# Substitutions in a minibinder against a gammaproteobacterial pilin

The target is a pilin from Gammaproteobacteria.

Target sequence: MAKSQVSRAVSESGSLKTVIEDCLNNGKTTVGEAAGECAIGATGSNILDGAAQSGETLAAGTGVPQVTLANTGAATIVATFGNSASTALKSTPTTVTWTRTTDGTWTCESTAAEKYNSSACPAA

Starting minibinder sequence: SPFYLYDLHQSPLKYLAAAKSDKDVEARAKKFFDDFVKKNGGGDLAKDARQIIKQVVDIVKRHRASQ

A model of the two together, with the target as the first chain:
């Protein structure tokens, strides 16, 4: 259960890379729903915590990854386990983080126990 | 570092996760940010740090509520 949920969180959060690339290419470095802001459009996940950042309506018992954008072109997508996630992922604050470097490279790291992680998103 | 946003996230996560109450989380967040500004200055870097610290506070508080 925990290993498949980590893989799911990696995929769910990783799907947001495209909207972030689009926002940054258009000079949008603030997340939100106003004109000129980056609307993330994330879909609620029953294994994540996190409030909507750009006006999305989330089903009860779901959360979304948290996105940070910077004027430097750096960005992060932080998926935090919660709601229906395995207790193995909720005993301590556990996250999957996609990081965009200032040079535009994406990497993934997970704070979950190493046995639950894939090589695509190794232990932090 | 080109990974500075990740580094900004991981540093406060450990520090705030050791908090013993929600009030302690808030106090640690304020201290972390004040120390960060003192060392690195204001400006865009401090703006990035404030945004990330807010997210880490939410992560830690939600975790505490779930325990």
């Amino acid at each position: 259960m925990a290993k498949s949920q980590v893989s799911r969180a990696v995929s769910e959060s990783g799907s947001l890379k495209t909207v972030i690339e689009d926002c940054l290419n258009n000079g949008k470095t603030t997340v939100g729903e106003a004109a000129g802001e980056c609307a993330i459009g994330a879909t609620g996940s029953n294994i994540l915590d996190g409030a909507a950042q750009s006006g999305e309506t989330l089903a009860a018992g779901t959360g979304v990854p948290q996105v940070t954008l910077a004027n430097t072109g750096a960005a992060t997508i932080v998926a935090t386990f919660g709601n229906s996630a395995s207790t193995a992922l909720k005993s301590t604050p556990t996250t999957v983080t996609w990081t965009r470097t200032t040079d535009g490279t994406w990497t993934c790291e997970s704070t979950a126990a190493e046995k639950y992680n894939s090589s695509a998103c190794p232990a932090a | 570092s080109p990974f500075y946003l990740y580094d900004l996230h991981q540093s406060p996560l450990k520090y705030l996760a050791a908090a013993k109450s929600d009030k302690d989380v808030e106090a640690r967040a304020k201290k972390f940010f004040d120390d960060f500004v003192k060392k690195n200055g204001g400006g865009d870097l401090a703006k990035d740090a404030r945004q990330i610290i807010k997210q880490v506070v939410d992560i830690v508080k939600r975790h505490r509520a779930s325990q």

Binding was never measured, and every structure and outcome described here comes from a computational prediction.

## The central strands and the target's Lys90–Pro93 segment

Step 1, His9→Asn in the binder's first helix, is predicted to impair binding severely relative to the starting design, the initial reference. His9 rests against Val78 on a target strand, whereas the variant has no reliable bound arrangement. A small polar amide probably covers the valine less well than a ring does.

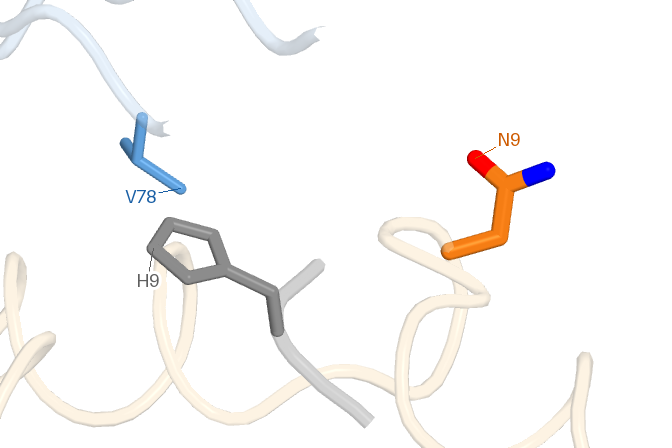
His9→Asn near target Val78, with the variant overlaid on the earlier design's pose, the old side chain in gray, the new one in orange and target residues in blue. These views use one predicted model apiece and draw its polar contacts as dashes; only those that persist from model to model count as bonds in the text.

Step 2 combines Asp44→Glu + His63→Arg, both in the third helix, and comes out ahead in the prediction. Glu44 hydrogen-bonds to and lies against target Asn71, which Asp44 only grazed. Arg63 keeps the histidine's hydrogen bonds to the target backbone at Lys90 and Ser91, loses the bond to Thr92, and still packs against Thr92 and Pro93.

Elsewhere, binder Gln10 and Leu13 engage target Thr95 and Pro93, while binder Pro2 and Tyr4 lose contact with Thr102. This step alone cannot divide the credit between the substitutions. Both are carried into the new reference.

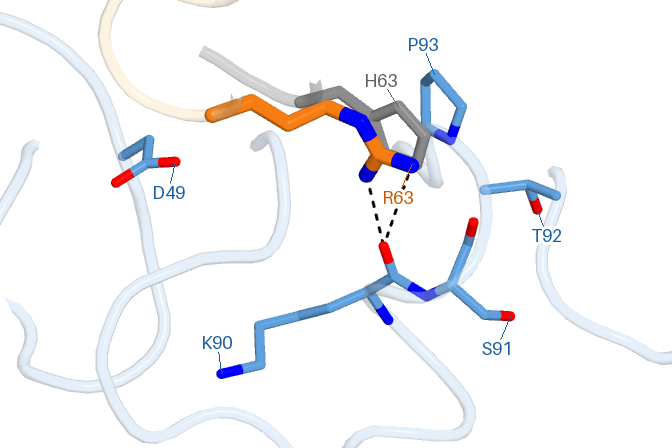
His63→Arg beside target Asp49 and Lys90 through Pro93.

With Gln55→Thr, step 3 scores far below the reference. From the third helix, Gln55 lies against target Gln66 and hydrogen-bonds to Thr68 and the backbone of Val67. The variant cannot be placed on the target with confidence. Threonine is probably too short to reach this strand, and its branched side chain is less suited to a helix.

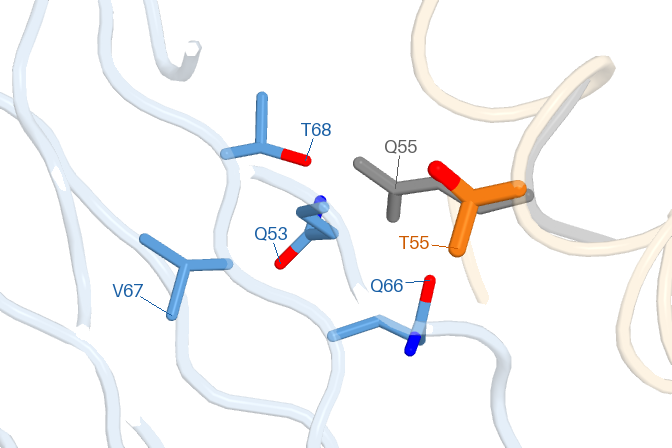
Gln55→Thr with target Gln53, Gln66, Val67 and Thr68.

Step 4 makes the reversion Arg63→His, which is predicted to bind worse. Histidine retains the packing on target Thr92 and Pro93 and the backbone bond to Lys90, but loses the bond to Ser91. Because Glu44 is unchanged, the comparison isolates a benefit from arginine. Its reach may matter, although His63 did bond to Ser91 in the starting design, so that contact is an incomplete explanation.

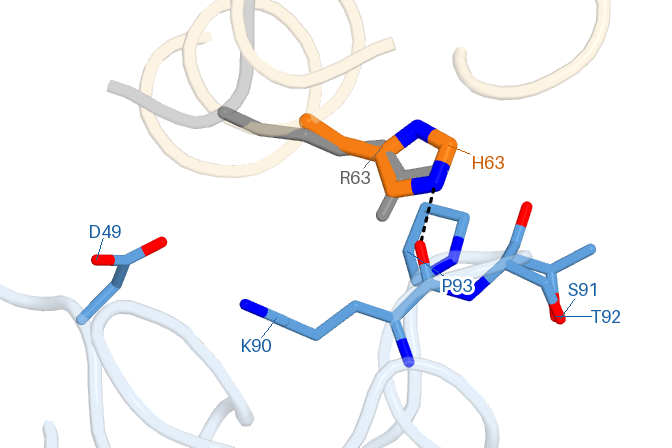
Arg63→His near target Asp49 and the Lys90–Pro93 segment.

In step 5, Arg63→Leu is markedly inferior by the score. Leucine packs only against target Pro93 and has no side-chain donor for the backbone at Lys90 or Ser91. Binder Glu44 also loses its packing on Asn71. Hydrophobic contact alone appears insufficient at position 63.

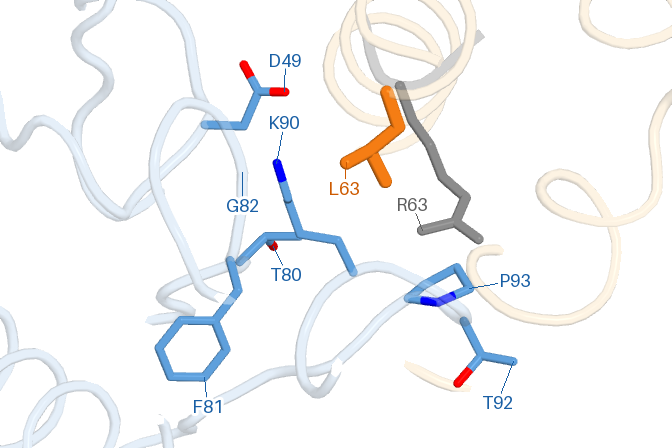
Arg63→Leu among target Asp49, Thr80, Phe81, Gly82, Lys90, Thr92 and Pro93.

His9→Met, in step 6, comes out far behind in the prediction. The histidine's contact with target Val78 gives way to a complex whose geometry is uncertain. Since methionine is nonpolar, hydrophobicity seems not to be enough here. Like asparagine, it lacks a flat, rigid ring.

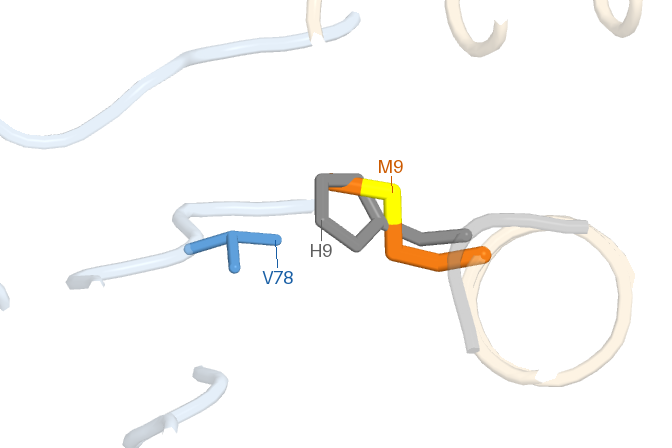
His9→Met beside target Val78.

## The loops and strands along the binder's third helix

Step 7 introduces Lys47→Arg and is predicted to improve binding. Near the start of the third helix, Lys47 makes only a glancing contact with target Thr30. Arg47 hydrogen-bonds to Thr30 and to the backbones of Thr29 and Leu69, although binder Phe3 loses contact with Thr101. The charge is unchanged, so the gain probably reflects the broad guanidinium group, which can bridge a loop and a strand. This variant becomes the reference.

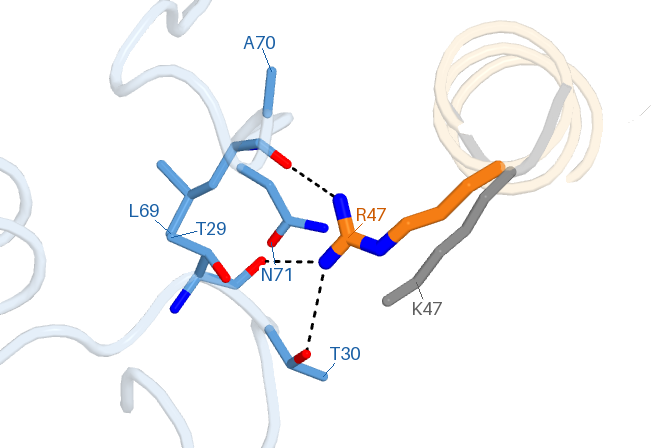
Lys47→Arg with target Thr29, Thr30, Leu69, Ala70 and Asn71.

For Arg62→Tyr, step 8, the prediction is much worse binding. Binder Arg62 lies along the target loop formed by Asp49, Gly50 and Ala51, and hydrogen-bonds to the backbone of target Thr62. Tyrosine keeps only the Asp49 contact and bonds to Asn83 instead, while binder Arg63 gains a bond to the Phe81 backbone. The bulky ring may fit this site poorly despite the new bonds.

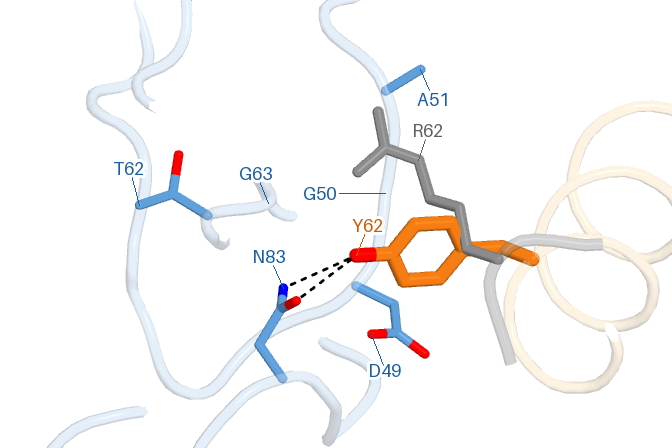
Arg62→Tyr near target Asp49, Gly50, Ala51, Thr62, Gly63 and Asn83.

Step 9 pairs Leu13→Ala + Gln51→Phe and scores about level with the reference, which is retained. In the first helix, Ala13 gives up the leucine's contact with target Pro93. In the third, Phe51 only brushes target Thr68 and Leu69, where the glutamine packed and made a backbone hydrogen bond. Binder Gln10 also loses its bond to Thr95.

Meanwhile, binder Pro2 gains a backbone bond with target Thr102, and Phe3 settles against Thr101 and Thr107. These gains may offset the losses, but the separate effects of the substitutions are unresolved.

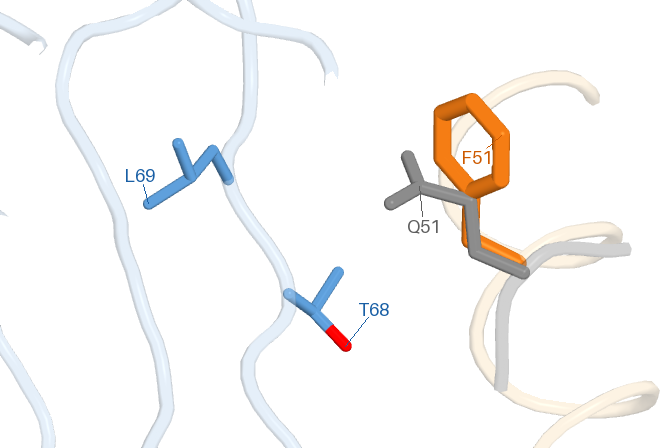
Gln51→Phe beside target Thr68 and Leu69.

Arg47→His, step 10, is predicted to impair binding greatly. The bonds to target Thr29, Thr30 and Leu69 disappear, and histidine forms no lasting contact in their place. Binder Phe3 regains Thr101, apparently to little benefit. The result supports a need for arginine's length and hydrogen-bonding breadth.

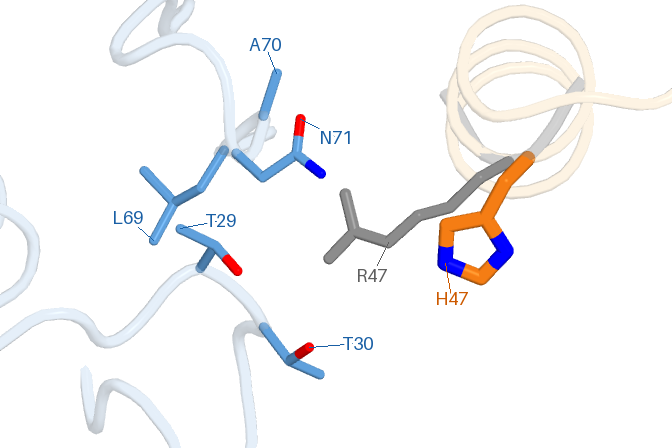
Arg47→His with target Thr29, Thr30 and Leu69 through Asn71.

## The threonine-rich sheet and the flanking loops

Step 11, Tyr6→Lys in the first helix, falls far below the reference by the score. Tyr6 packs against Thr97 on a target strand, and lysine exchanges this for a salt bridge with Glu109. Binder Gln10 loses its bond to Thr95, and Arg47 its bond to the Leu69 backbone. An exposed charge pair, competing with water, probably cannot replace the ring's coverage of the sheet.

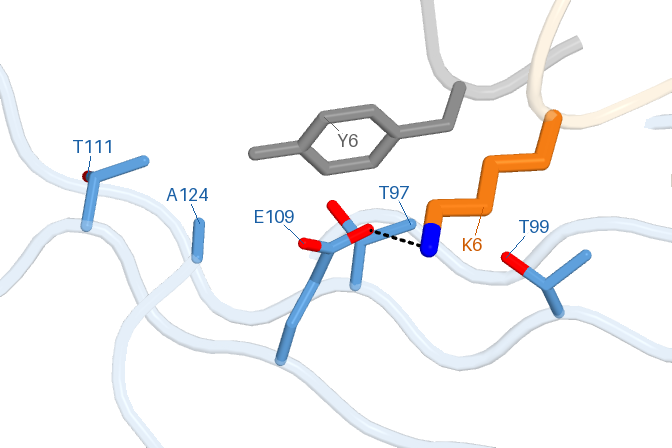
Tyr6→Lys near target Thr97, Thr99, Glu109, Thr111 and Ala124.

In step 12, Glu44→Pro + Arg47→His is predicted to bind much worse. Neither new residue holds a steady contact, so the third helix loses its links to target Asn71, Thr29, Thr30 and Leu69. Proline has no polar side chain to offer Asn71. However, His47 alone already causes a large drop, leaving the proline's own effect unknown.

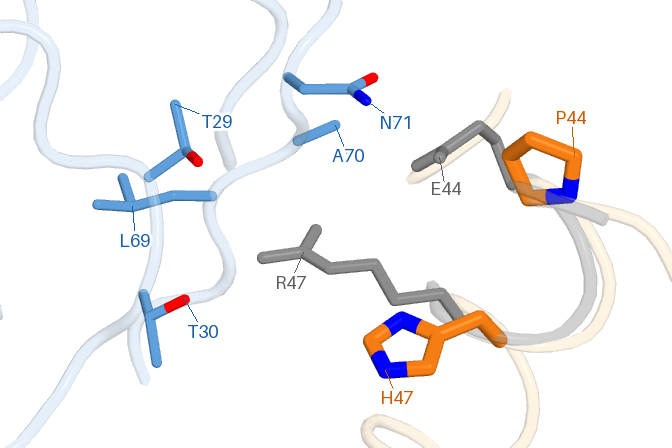
Glu44→Pro + Arg47→His beside target Thr29, Thr30, Leu69, Ala70 and Asn71.

Arg62→His leaves predicted binding essentially unchanged in step 13, and the reference keeps arginine. Histidine gives up the contacts with target Gly50, Ala51 and Thr62, but packs against Asp49 and hydrogen-bonds to it. A ring is therefore tolerated here. Histidine may differ from tyrosine in being compact enough to make a useful polar contact with this loop.

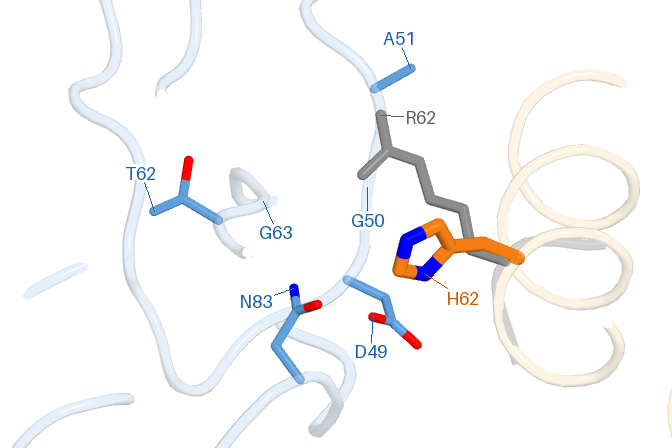
Arg62→His near target Asp49 through Ala51, Thr62, Gly63 and Asn83.

Step 14 makes Tyr6→Thr and comes out a long way behind in the prediction. Threonine still touches target Thr97 and adds a hydrogen bond to Thr99, while binder Arg63 loses its packing on Pro93. These changes do not readily explain so large a drop. Taken with the lysine result, they suggest that the size and shape of the aromatic side chain matter more than an added polar interaction.

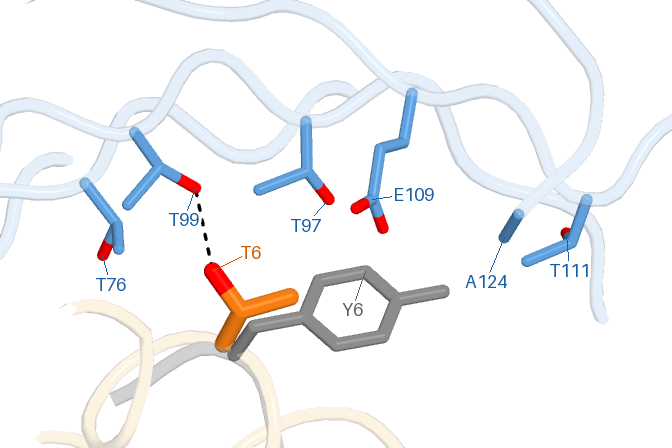
Tyr6→Thr with target Thr76, Thr97, Thr99, Glu109, Thr111 and Ala124.

## The central strands and the ends of the third helix

His9→Phe, in step 15, is superior by the score. Phenylalanine packs against target Val78 just as histidine does, so no new partner accounts for the gain. It plausibly preserves the flat ring missing from asparagine and methionine while offering the valine a less polar surface. Phe9 is carried into the new reference.

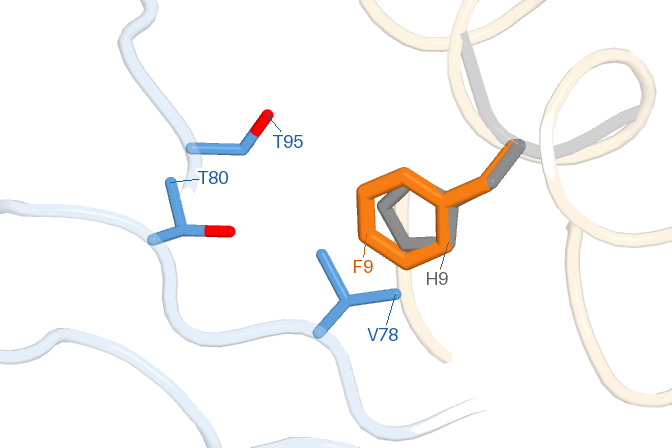
His9→Phe beside target Val78, Thr80 and Thr95.

With Asp48→Met in the third helix, step 16 is predicted to impair binding. Methionine keeps the aspartate's contact with target Ala70 and extends to Thr68, and binder Ile59 gains contact with Asp49. However, binder Glu44 shifts its bond from the Asn71 side chain to that residue's backbone, and Phe3 leaves Thr99. The larger residue may disturb the surrounding fit, though the contacts do not establish the cause.

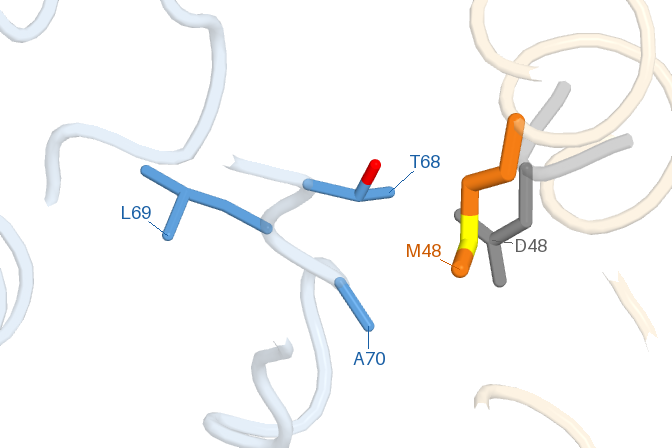
Asp48→Met with target Thr68, Leu69 and Ala70.

Step 17, the reversion Glu44→Asp, scores on a par with the reference and is not carried forward. Aspartate now both hydrogen-bonds to and packs against target Asn71, as glutamate does, and binder Ala17 gains contact with Pro93. Either acid seems adequate in this background, consistent with Arg63 supplying most of the gain in step 2.

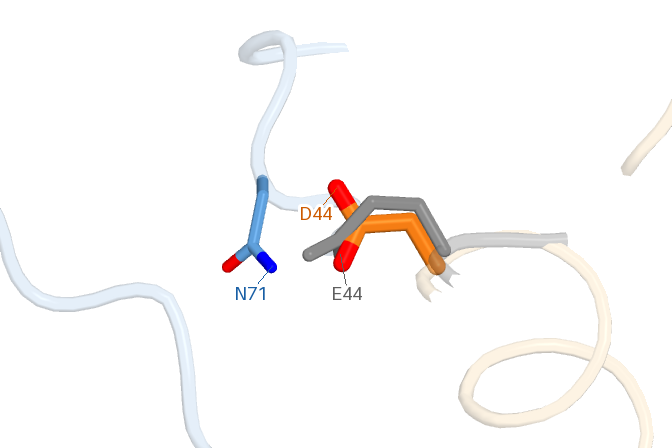
Glu44→Asp beside target Asn71.

In step 18, Arg63→Ser is predicted to bind worse. Serine loses the contacts along target Lys90–Pro93 and only skims Asp49, probably because it is too short. Binder Ala17 picks up Pro93, but Glu44 loses its packing on Asn71 and Arg47 its bond to Leu69. The contacts do not explain why serine costs less than leucine.

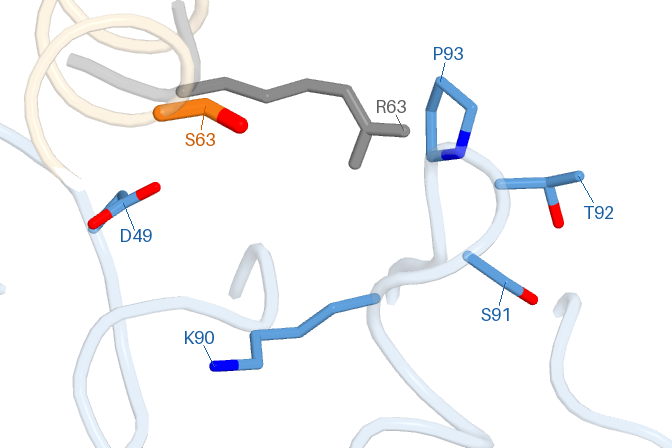
Arg63→Ser near target Asp49 and Lys90 through Pro93.

## The complete interface

The best design overall is the reference from step 15, carrying His9→Phe + Asp44→Glu + Lys47→Arg + His63→Arg. It is predicted to bind far better than the starting design, and its interface is modelled with confidence.

Final minibinder sequence: SPFYLYDLFQSPLKYLAAAKSDKDVEARAKKFFDDFVKKNGGGELARDARQIIKQVVDIVKRRRASQ

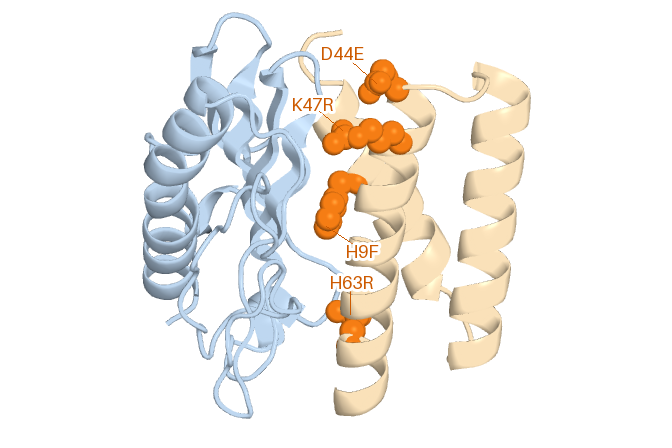
The whole final complex, with the target in pale blue, the binder in pale orange and the side chains that differ from the start as orange spheres.

On the binder's first helix, the predictions favor aromatic side chains against the target's sheet: tyrosine at position 6 over Thr97, and phenylalanine at position 9 over Val78. Binder Leu5, against Ala74–Thr76, and Ile52 and Ile59, against Thr68 and Thr80, add nonpolar packing, although these positions were not varied.

On the third helix, they favor long hydrogen-bond donors that reach the target's backbone. Arg47 bridges Thr29, Thr30 and Leu69, Gln55 engages Val67 and Thr68, and Arg63 bonds to Lys90 and Ser91. There is more latitude at position 44, where either glutamate or aspartate meets Asn71, and at position 62, where arginine or histidine suits the Asp49 loop.

The predictions argue against removing the rings at binder positions 6 and 9, shortening the donors at 47, 55 and 63, or placing methionine at 48 or tyrosine at 62. They favor keeping aromatic coverage and backbone hydrogen bonds over trading them for a new salt bridge or side-chain hydrogen bond.